User: The target is the toxin-antitoxin biofilm protein TabA: MIYGHIANKDDAFLPPPVKKALHFLRNTDLLKLNAGEVEIVGREIYAQIIDMQTKDKDLCPLESHRRYIDIQYLASGREKIGFAPDLGTAQPLKSHLPARDIIFYQSVEHEGIIEMTPGSYAMFFPYDIHRPGINFEENVPLDIRKVVVKVDINLLNFI
The starting design is a 64-residue minibinder: GVTHLSLDQINFTKAEQREFRRIEKAIEEEFTEEDFDEFDAFYERAEARALAELEEEEARRRRQ

Here is the predicted structure of the unmutated complex.
Amino acid sequence: MIYGHIANKDDAFLPPPVKKALHFLRNTDLLKLNAGEVEIVGREIYAQIIDMQTKDKDLCPLESHRRYIDIQYLASGREKIGFAPDLGTAQPLKSHLPARDIIFYQSVEHEGIIEMTPGSYAMFFPYDIHRPGINFEENVPLDIRKVVVKVDINLLNFI
Amino acid sequence: GVTHLSLDQINFTKAEQREFRRIEKAIEEEFTEEDFDEFDAFYERAEARALAELEEEEARRRRQ
Repeated sequence: MIYGHIANKDDAFLPPPVKKALHFLRNTDLLKLNAGEVEIVGREIYAQIIDMQTKDKDLCPLESHRRYIDIQYLASGREKIGFAPDLGTAQPLKSHLPARDIIFYQSVEHEGIIEMTPGSYAMFFPYDIHRPGINFEENVPLDIRKVVVKVDINLLNFI
Repeated sequence: GVTHLSLDQINFTKAEQREFRRIEKAIEEEFTEEDFDEFDAFYERAEARALAELEEEEARRRRQ
């Protein structure tokens, strides 16, 4: 997983499809878009513009994906995202693969927390377990706009 | 438009928050196949409710 900020320009080392996703995030007025999906490169790279409220951590499911990299970008508001590496010990709940590209988990060990403010991004690769949408302050739900760019893992070079 | 929502993207009603907590606690205490089916059924119902609300809001805006 990669935790960063869109203002940081030192991203030349990232794979080209990921840089294309970051380019979209930098160069689009995300607050003026309607909520919904935007295709960047068909279904290989697409963005979800989401207006939602944050919730207490116990209402936020743990998830991972297999087909797409999740680039979660915060356009407005604040949230926390839990994350953990998949050590092979987390027990998955029922899988929604392949129809929804999502696996839910009951619990994880060694969960870390990152703070998201406007311009923050977090990249979750297919084996990165994450818990998005957590209240920044306990018991204080906030309205947020987040943009999730889905990047098909098959676009990455495996040299 | 919006055609599906991930579970984290659904703004739960108060009733849905209680139901989600109950299901998660049941899974923690007794890990059964019925608990998994209940989790998936909850997700499908909560998603359907949330999408219907978004569609109604969009339709209302179009009439301006």
Where do they meet?

Advisor: The binder's opening loop runs along target residues I50, M52, Q53 and K55. Its first helix meets the target's D56, D58, L59 and L93, and its second covers L93, K94, H96 and F104. All structures and binding outcomes here are computed rather than measured, so they may be mistaken.

User: Binder H4 grazes target E37 and Q48, S6 grazes I102, and Q17 rests on L59. What is the expected outcome of H4Y/S6F/Q17L?

Advisor: Probably much weaker binding than the start. No reliable bound structure emerges, and the loss cannot be pinned on any one change.

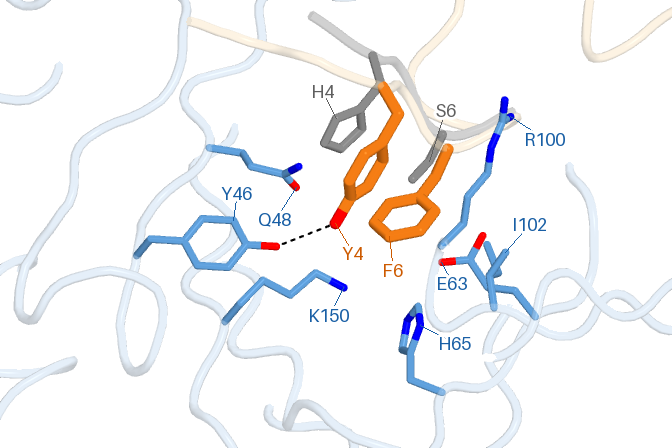
S6F and H4Y near target Y46, Q48, E63 and I102, with old side chains gray, new ones orange and target residues blue. In every panel, a dashed line is a polar contact in that particular model; a bond that most other predictions lack is treated as absent in the text.

User: F39, in the binder's second helix, lies against target L93 and F104. How does F39L stack up against the start?

Advisor: Far behind in predicted binding, with no convincing placement on the target. Leucine is still hydrophobic, so this patch may need the ring's size and flat face.

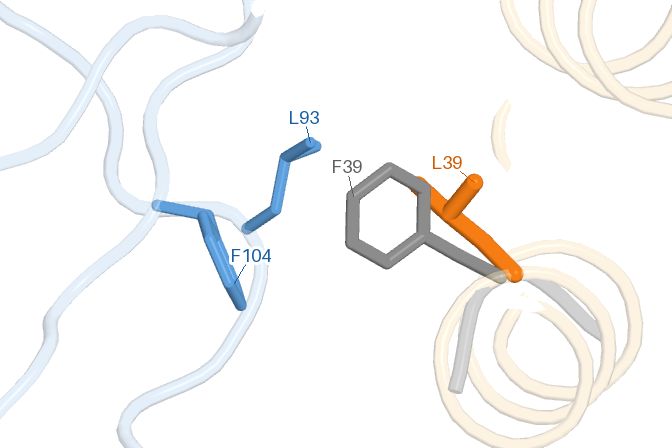
F39L beside target L93 and F104.

User: Binder S6 brushes target I102, Q9 touches I50, and Y43 leans on H96 and F104. Give me a call on S6T/Q9V/Y43D: keep, cut, or indifferent?

Advisor: Cut; predicted binding worsens sharply, and the complex becomes uncertain. A short, charged aspartate beside the target's nonpolar F104 could be costly, but its effect is not isolated.

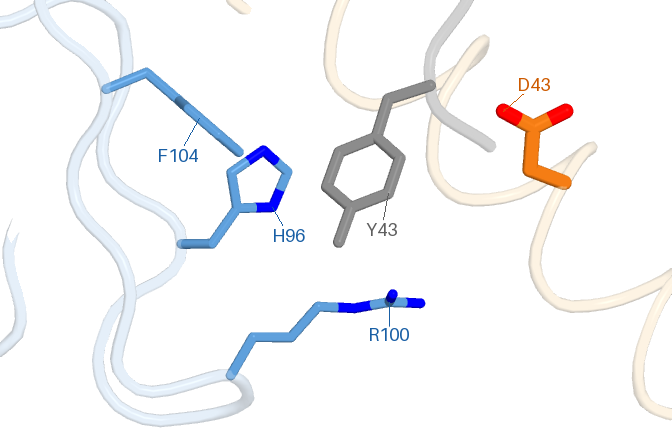
Y43D laid onto the earlier design's pose, near target H96, R100 and F104.

User: Binder loop residue D8 has a backbone hydrogen bond with target K55, touches P132 and sits near E63. In the model, does D8S tighten or loosen the complex?

Advisor: It tightens it, making this variant the current lead. Serine retains the K55 and P132 contacts, while binder D40 gains target L97 and Y43 gains R100. Removing a negative charge beside E63 probably relieves repulsion.

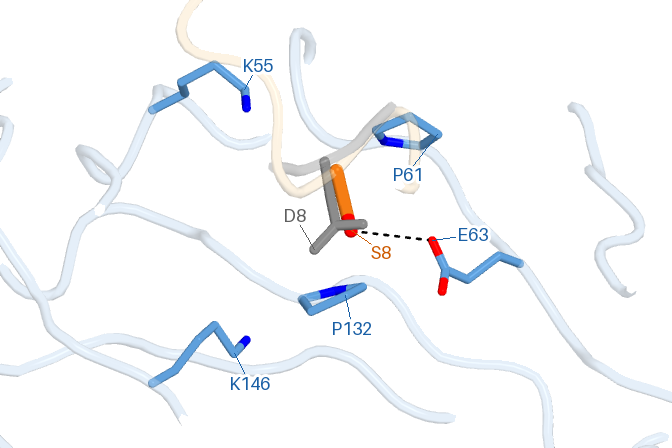
D8S among target K55, P61, E63 and P132.

User: Binder N11 contacts target M52 and hydrogen-bonds to the backbone of Q53. Is N11Y worse at binding than the current lead?

Advisor: Yes, it is predicted to be far worse. Tyrosine rests against Q53 but loses both original interactions, and the binder also sheds contacts with target L93, K94 and S95. The small amide likely anchors the loop in a way a bulky ring cannot.

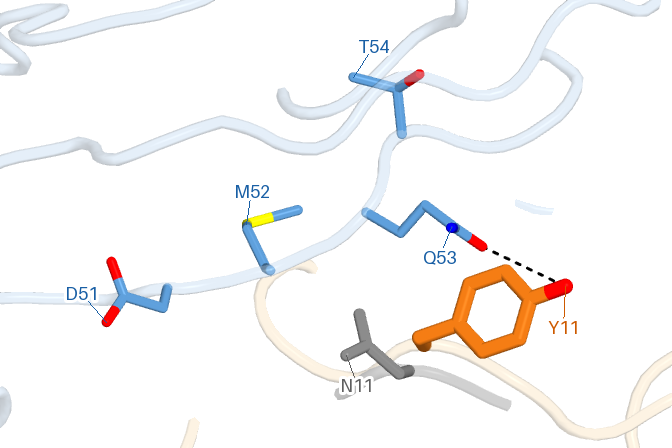
N11Y beside target M52 and Q53.

User: Next in the binder loop, F12 lies against target K55. What should I expect from F12E?

Advisor: Probably greatly diminished binding, with no dependable bound arrangement. Glutamate might seem a natural partner for lysine, but the ring may matter because it covers lysine's hydrocarbon stem.

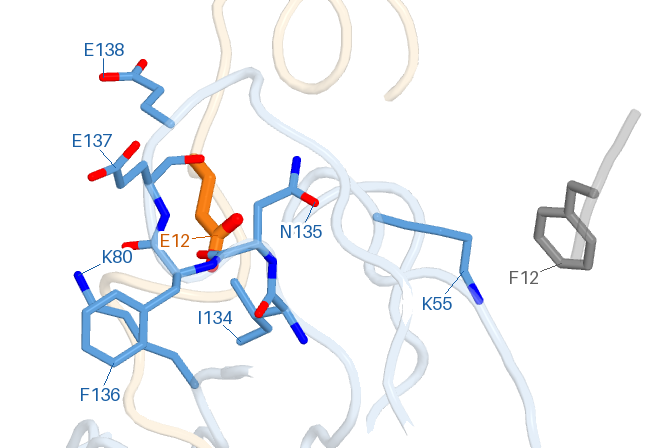
F12E laid onto the earlier design's pose, near target K55, K80 and F136.

User: Binder Q9 touches I50 on a target strand. How does Q9W compare with the current lead?

Advisor: It falls far behind in the prediction. There is no trustworthy structure to explain why, though tryptophan may be too large for this stretch of loop.

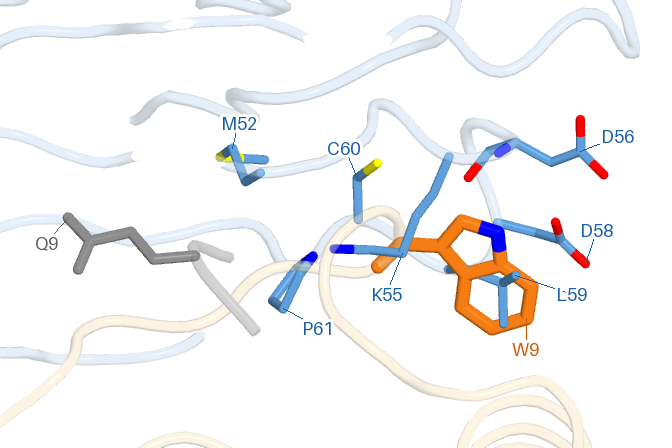
Q9W laid onto the earlier design's pose, near target M52, K55, L59 and P61.

User: F31, between the binder's helices, contacts target Q91 and L93. Is F31R one to keep, cut, or shrug at?

Advisor: Keep; predicted binding improves, and it joins D8S in the current lead. Arginine hydrogen-bonds to target Q91 and the backbone of P92. This partly polar spot may simply be a poor home for phenylalanine, so the new bonds need not be the cause.

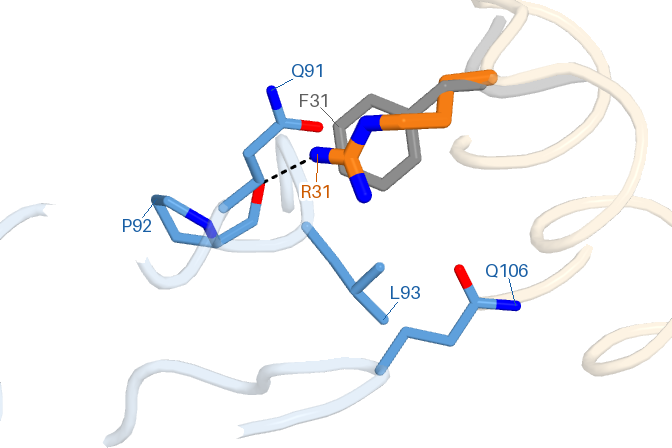
F31R near target Q91, P92, L93 and Q106.

User: D40, in the binder's second helix, hydrogen-bonds to target S95 and the H96 backbone, and touches L97. Does D40A tighten or loosen the modelled complex?

Advisor: Neither appreciably, so the current lead stays. Alanine gives up those contacts and meets target K94, which also gains a salt bridge from binder D37. Gains and losses may cancel.

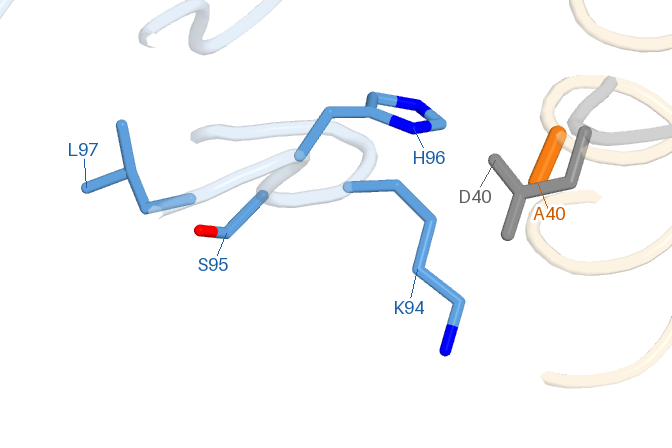
D40A beside target K94, S95, H96 and L97.

User: Near the binder's N-terminus, V2 touches target G36. Does V2F bind worse than the current lead?

Advisor: No, it is predicted to bind better and is carried forward. Phenylalanine spans target A35, G36, Q48, I49 and I50, while binder G1 and T3 gain hydrogen bonds to E37. The larger ring seems to cover surface beyond valine's reach and pin down the terminus.

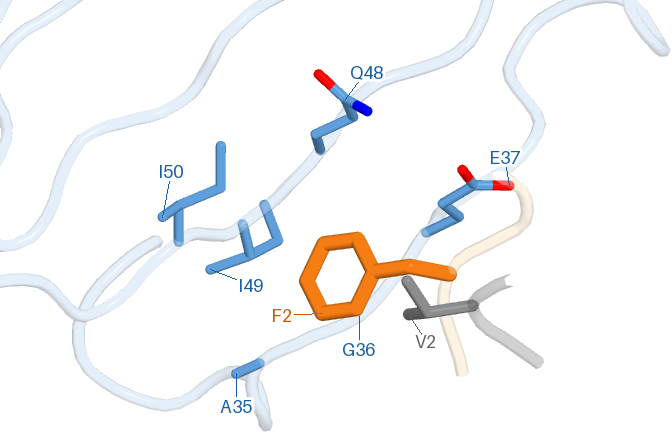
V2F against target A35, G36, Q48, I49 and I50.

User: Binder D40 still bonds to target S95 and H96. What is the expected outcome of D40A with F2 in place?

Advisor: Probably unchanged binding, and the current lead stands. Alanine again trades hydrogen bonds for contact with target K94. Those bonds may be worth little overall, since aspartate must shed water to form them.

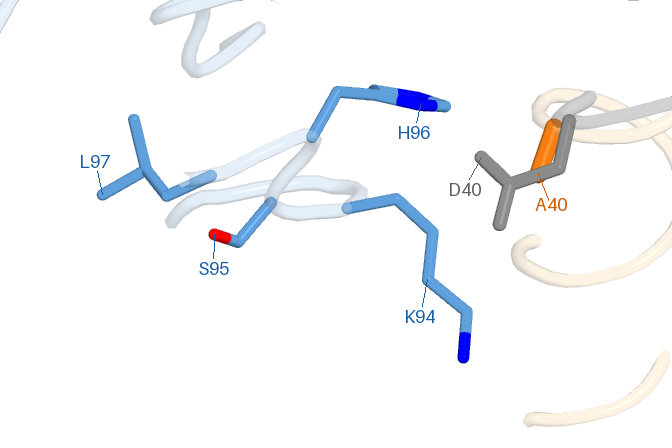
D40A near target K94, S95, H96 and L97.

User: Binder F12 still rests on target K55. Where does F12E land against this lead?

Advisor: Far behind in predicted binding, again without a credible complex. The improvements elsewhere apparently cannot make up for replacing this ring with a charge.

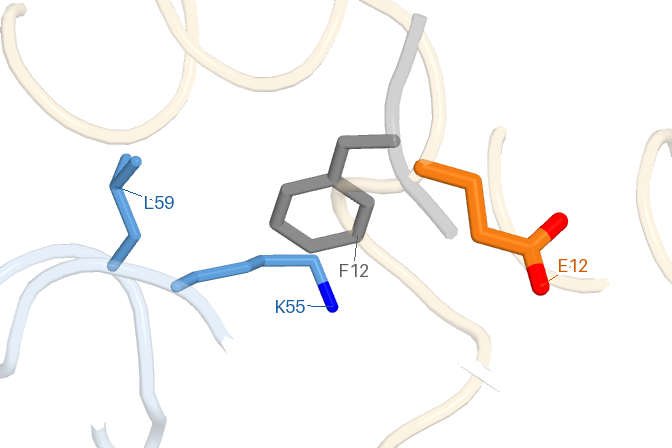
F12E near target K55 and L59.

User: E28, in the binder's first helix, only skims target Q106. What is your call on E28A?

Advisor: Indifferent; predicted binding is flat, so E28 stays. Alanine skims Q106 too, suggesting that this position contributes little.

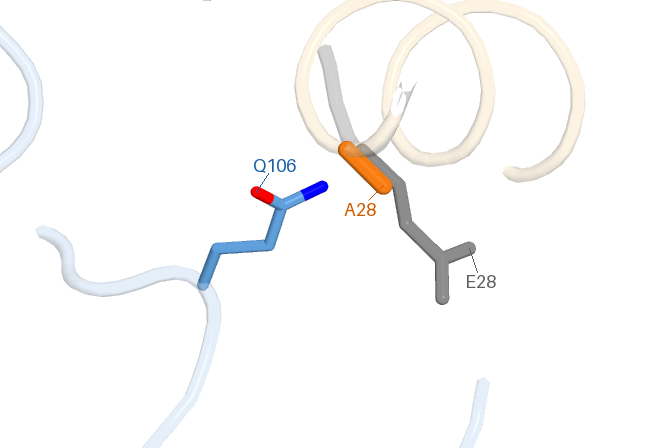
E28A beside target Q106.

User: In the binder's helices, E24 has a backbone hydrogen bond with target Q106, F36 contacts L93 and K94, and D40 bonds to S95 and H96. Does E24M/F36L/D40A tighten or loosen the complex?

Advisor: It tightens the modelled complex, and all three enter the current lead. M24 meets target L93, L36 retains L93 and K94, and A40 fits against K94, S95 and H96. Binder D37 also gains a salt bridge to K94. Nonpolar packing around L93 plausibly helps. D40A alone is neutral, but nothing separates the other changes or excludes a joint effect.

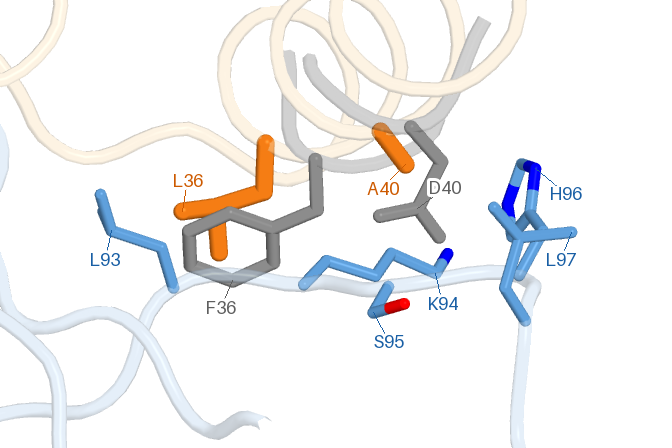
D40A and F36L along target L93, K94, S95, H96 and L97.

User: Binder Y43 now sits against target L97 and F104. Is Y43W a worse binder than the current lead?

Advisor: No, they are comparable in the prediction, and Y43 remains. Tryptophan keeps both contacts and adds target S95, R100 and I102, so touching more surface brings no evident benefit here.

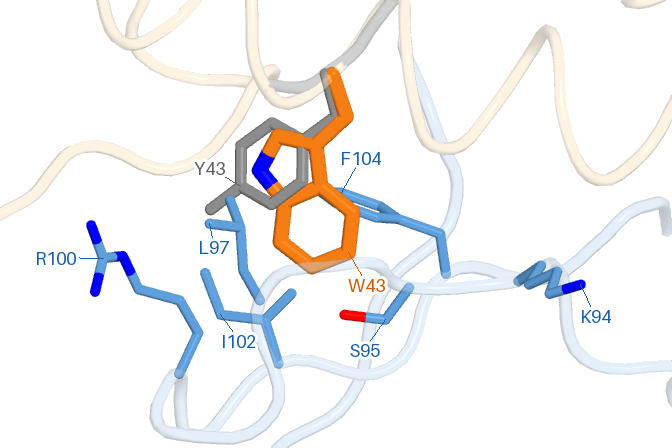
Y43W among target S95, L97, R100, I102 and F104.

User: Binder H4 now touches target R100. What is the likely effect of H4Y alone?

Advisor: Probably unchanged binding, so it is not adopted. Tyrosine hydrogen-bonds to target Y46 and Q48 and lies against Y46, R100 and I102. The contacts do not explain the lack of gain.

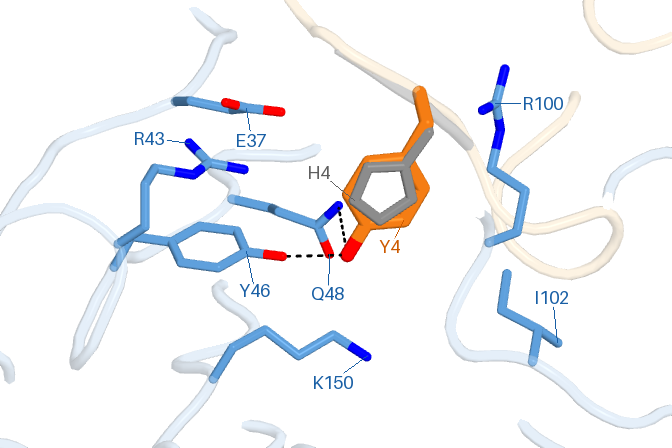
H4Y near target Y46, Q48, R100 and I102.

User: Back at binder Y43, against target L97 and F104, how does Y43Q measure up to the current lead?

Advisor: Roughly level in predicted binding, so tyrosine stays. Glutamine preserves both contacts and hydrogen-bonds to target S95, while binder S6 loses its bond to E63. Reach may matter more here than an aromatic ring.

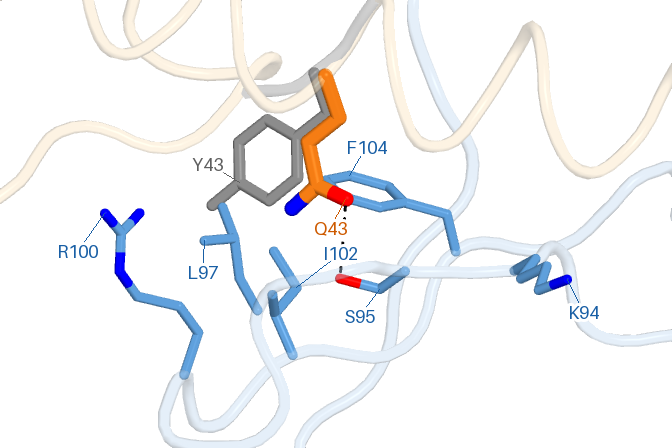
Y43Q beside target S95, L97 and F104.

User: Binder R31 touches target Q91 and hydrogen-bonds to Q106 and the P92 backbone. Keep, cut, or indifferent on R31G?

Advisor: Indifferent; computed binding is about the same, and R31 remains. Glycine makes no lasting target contact, while binder M24 gains target Q106 and L36 loses L93. The benefit of F31R may therefore come from removing phenylalanine, although the surrounding residues also differ by now.

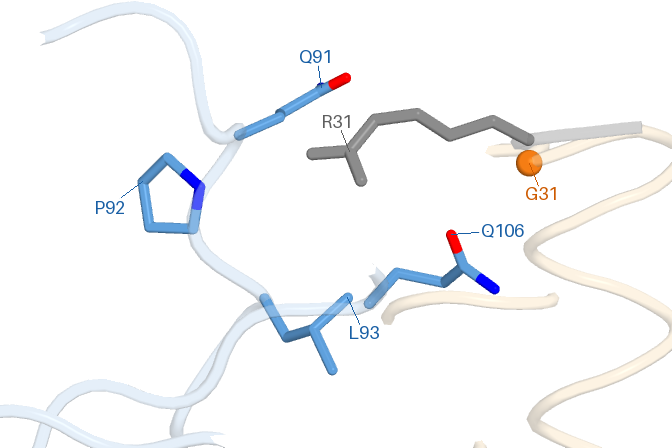
R31G near target Q91, P92, L93 and Q106.

User: Which design comes out best overall?

Advisor: The one carrying V2F/D8S/E24M/F31R/F36L/D40A, with a confidently modelled interface and far better predicted binding than the start: GFTHLSLSQINFTKAEQREFRRIMKAIEEERTEEDLDEFAAFYERAEARALAELEEEEARRRRQ

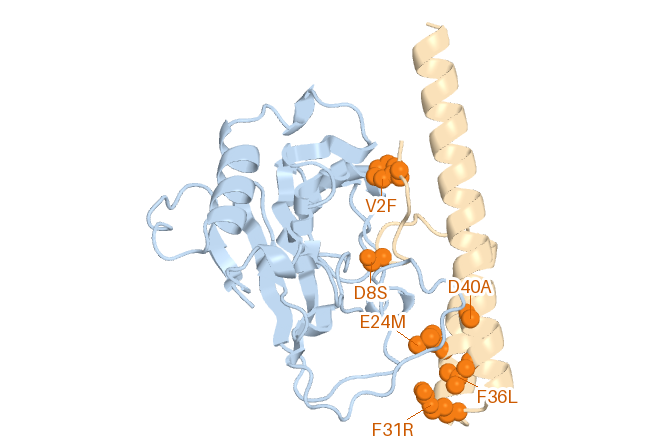
The whole final complex, with the target pale blue, the binder pale orange and side chains that differ from the start as orange spheres.

User: What does this target want from a binder?

Advisor: In the binder's opening loop, the predictions favor an aromatic ring at position 2 over target G36 and I50, a small neutral residue at 8 beside E63, asparagine at 11 for the Q53 backbone, and phenylalanine at 12 against K55. In the helices, they favor F39 on target L93 and F104, with M24, L36 and A40 supported as a set. Binder positions 4, 28, 31 and 43 allow some variety, and extra contacts there do not reliably help.

They argue against an acid at binder position 8 or 12, bulky rings at 9 or 11, phenylalanine at 31, and shrinking F39 to leucine.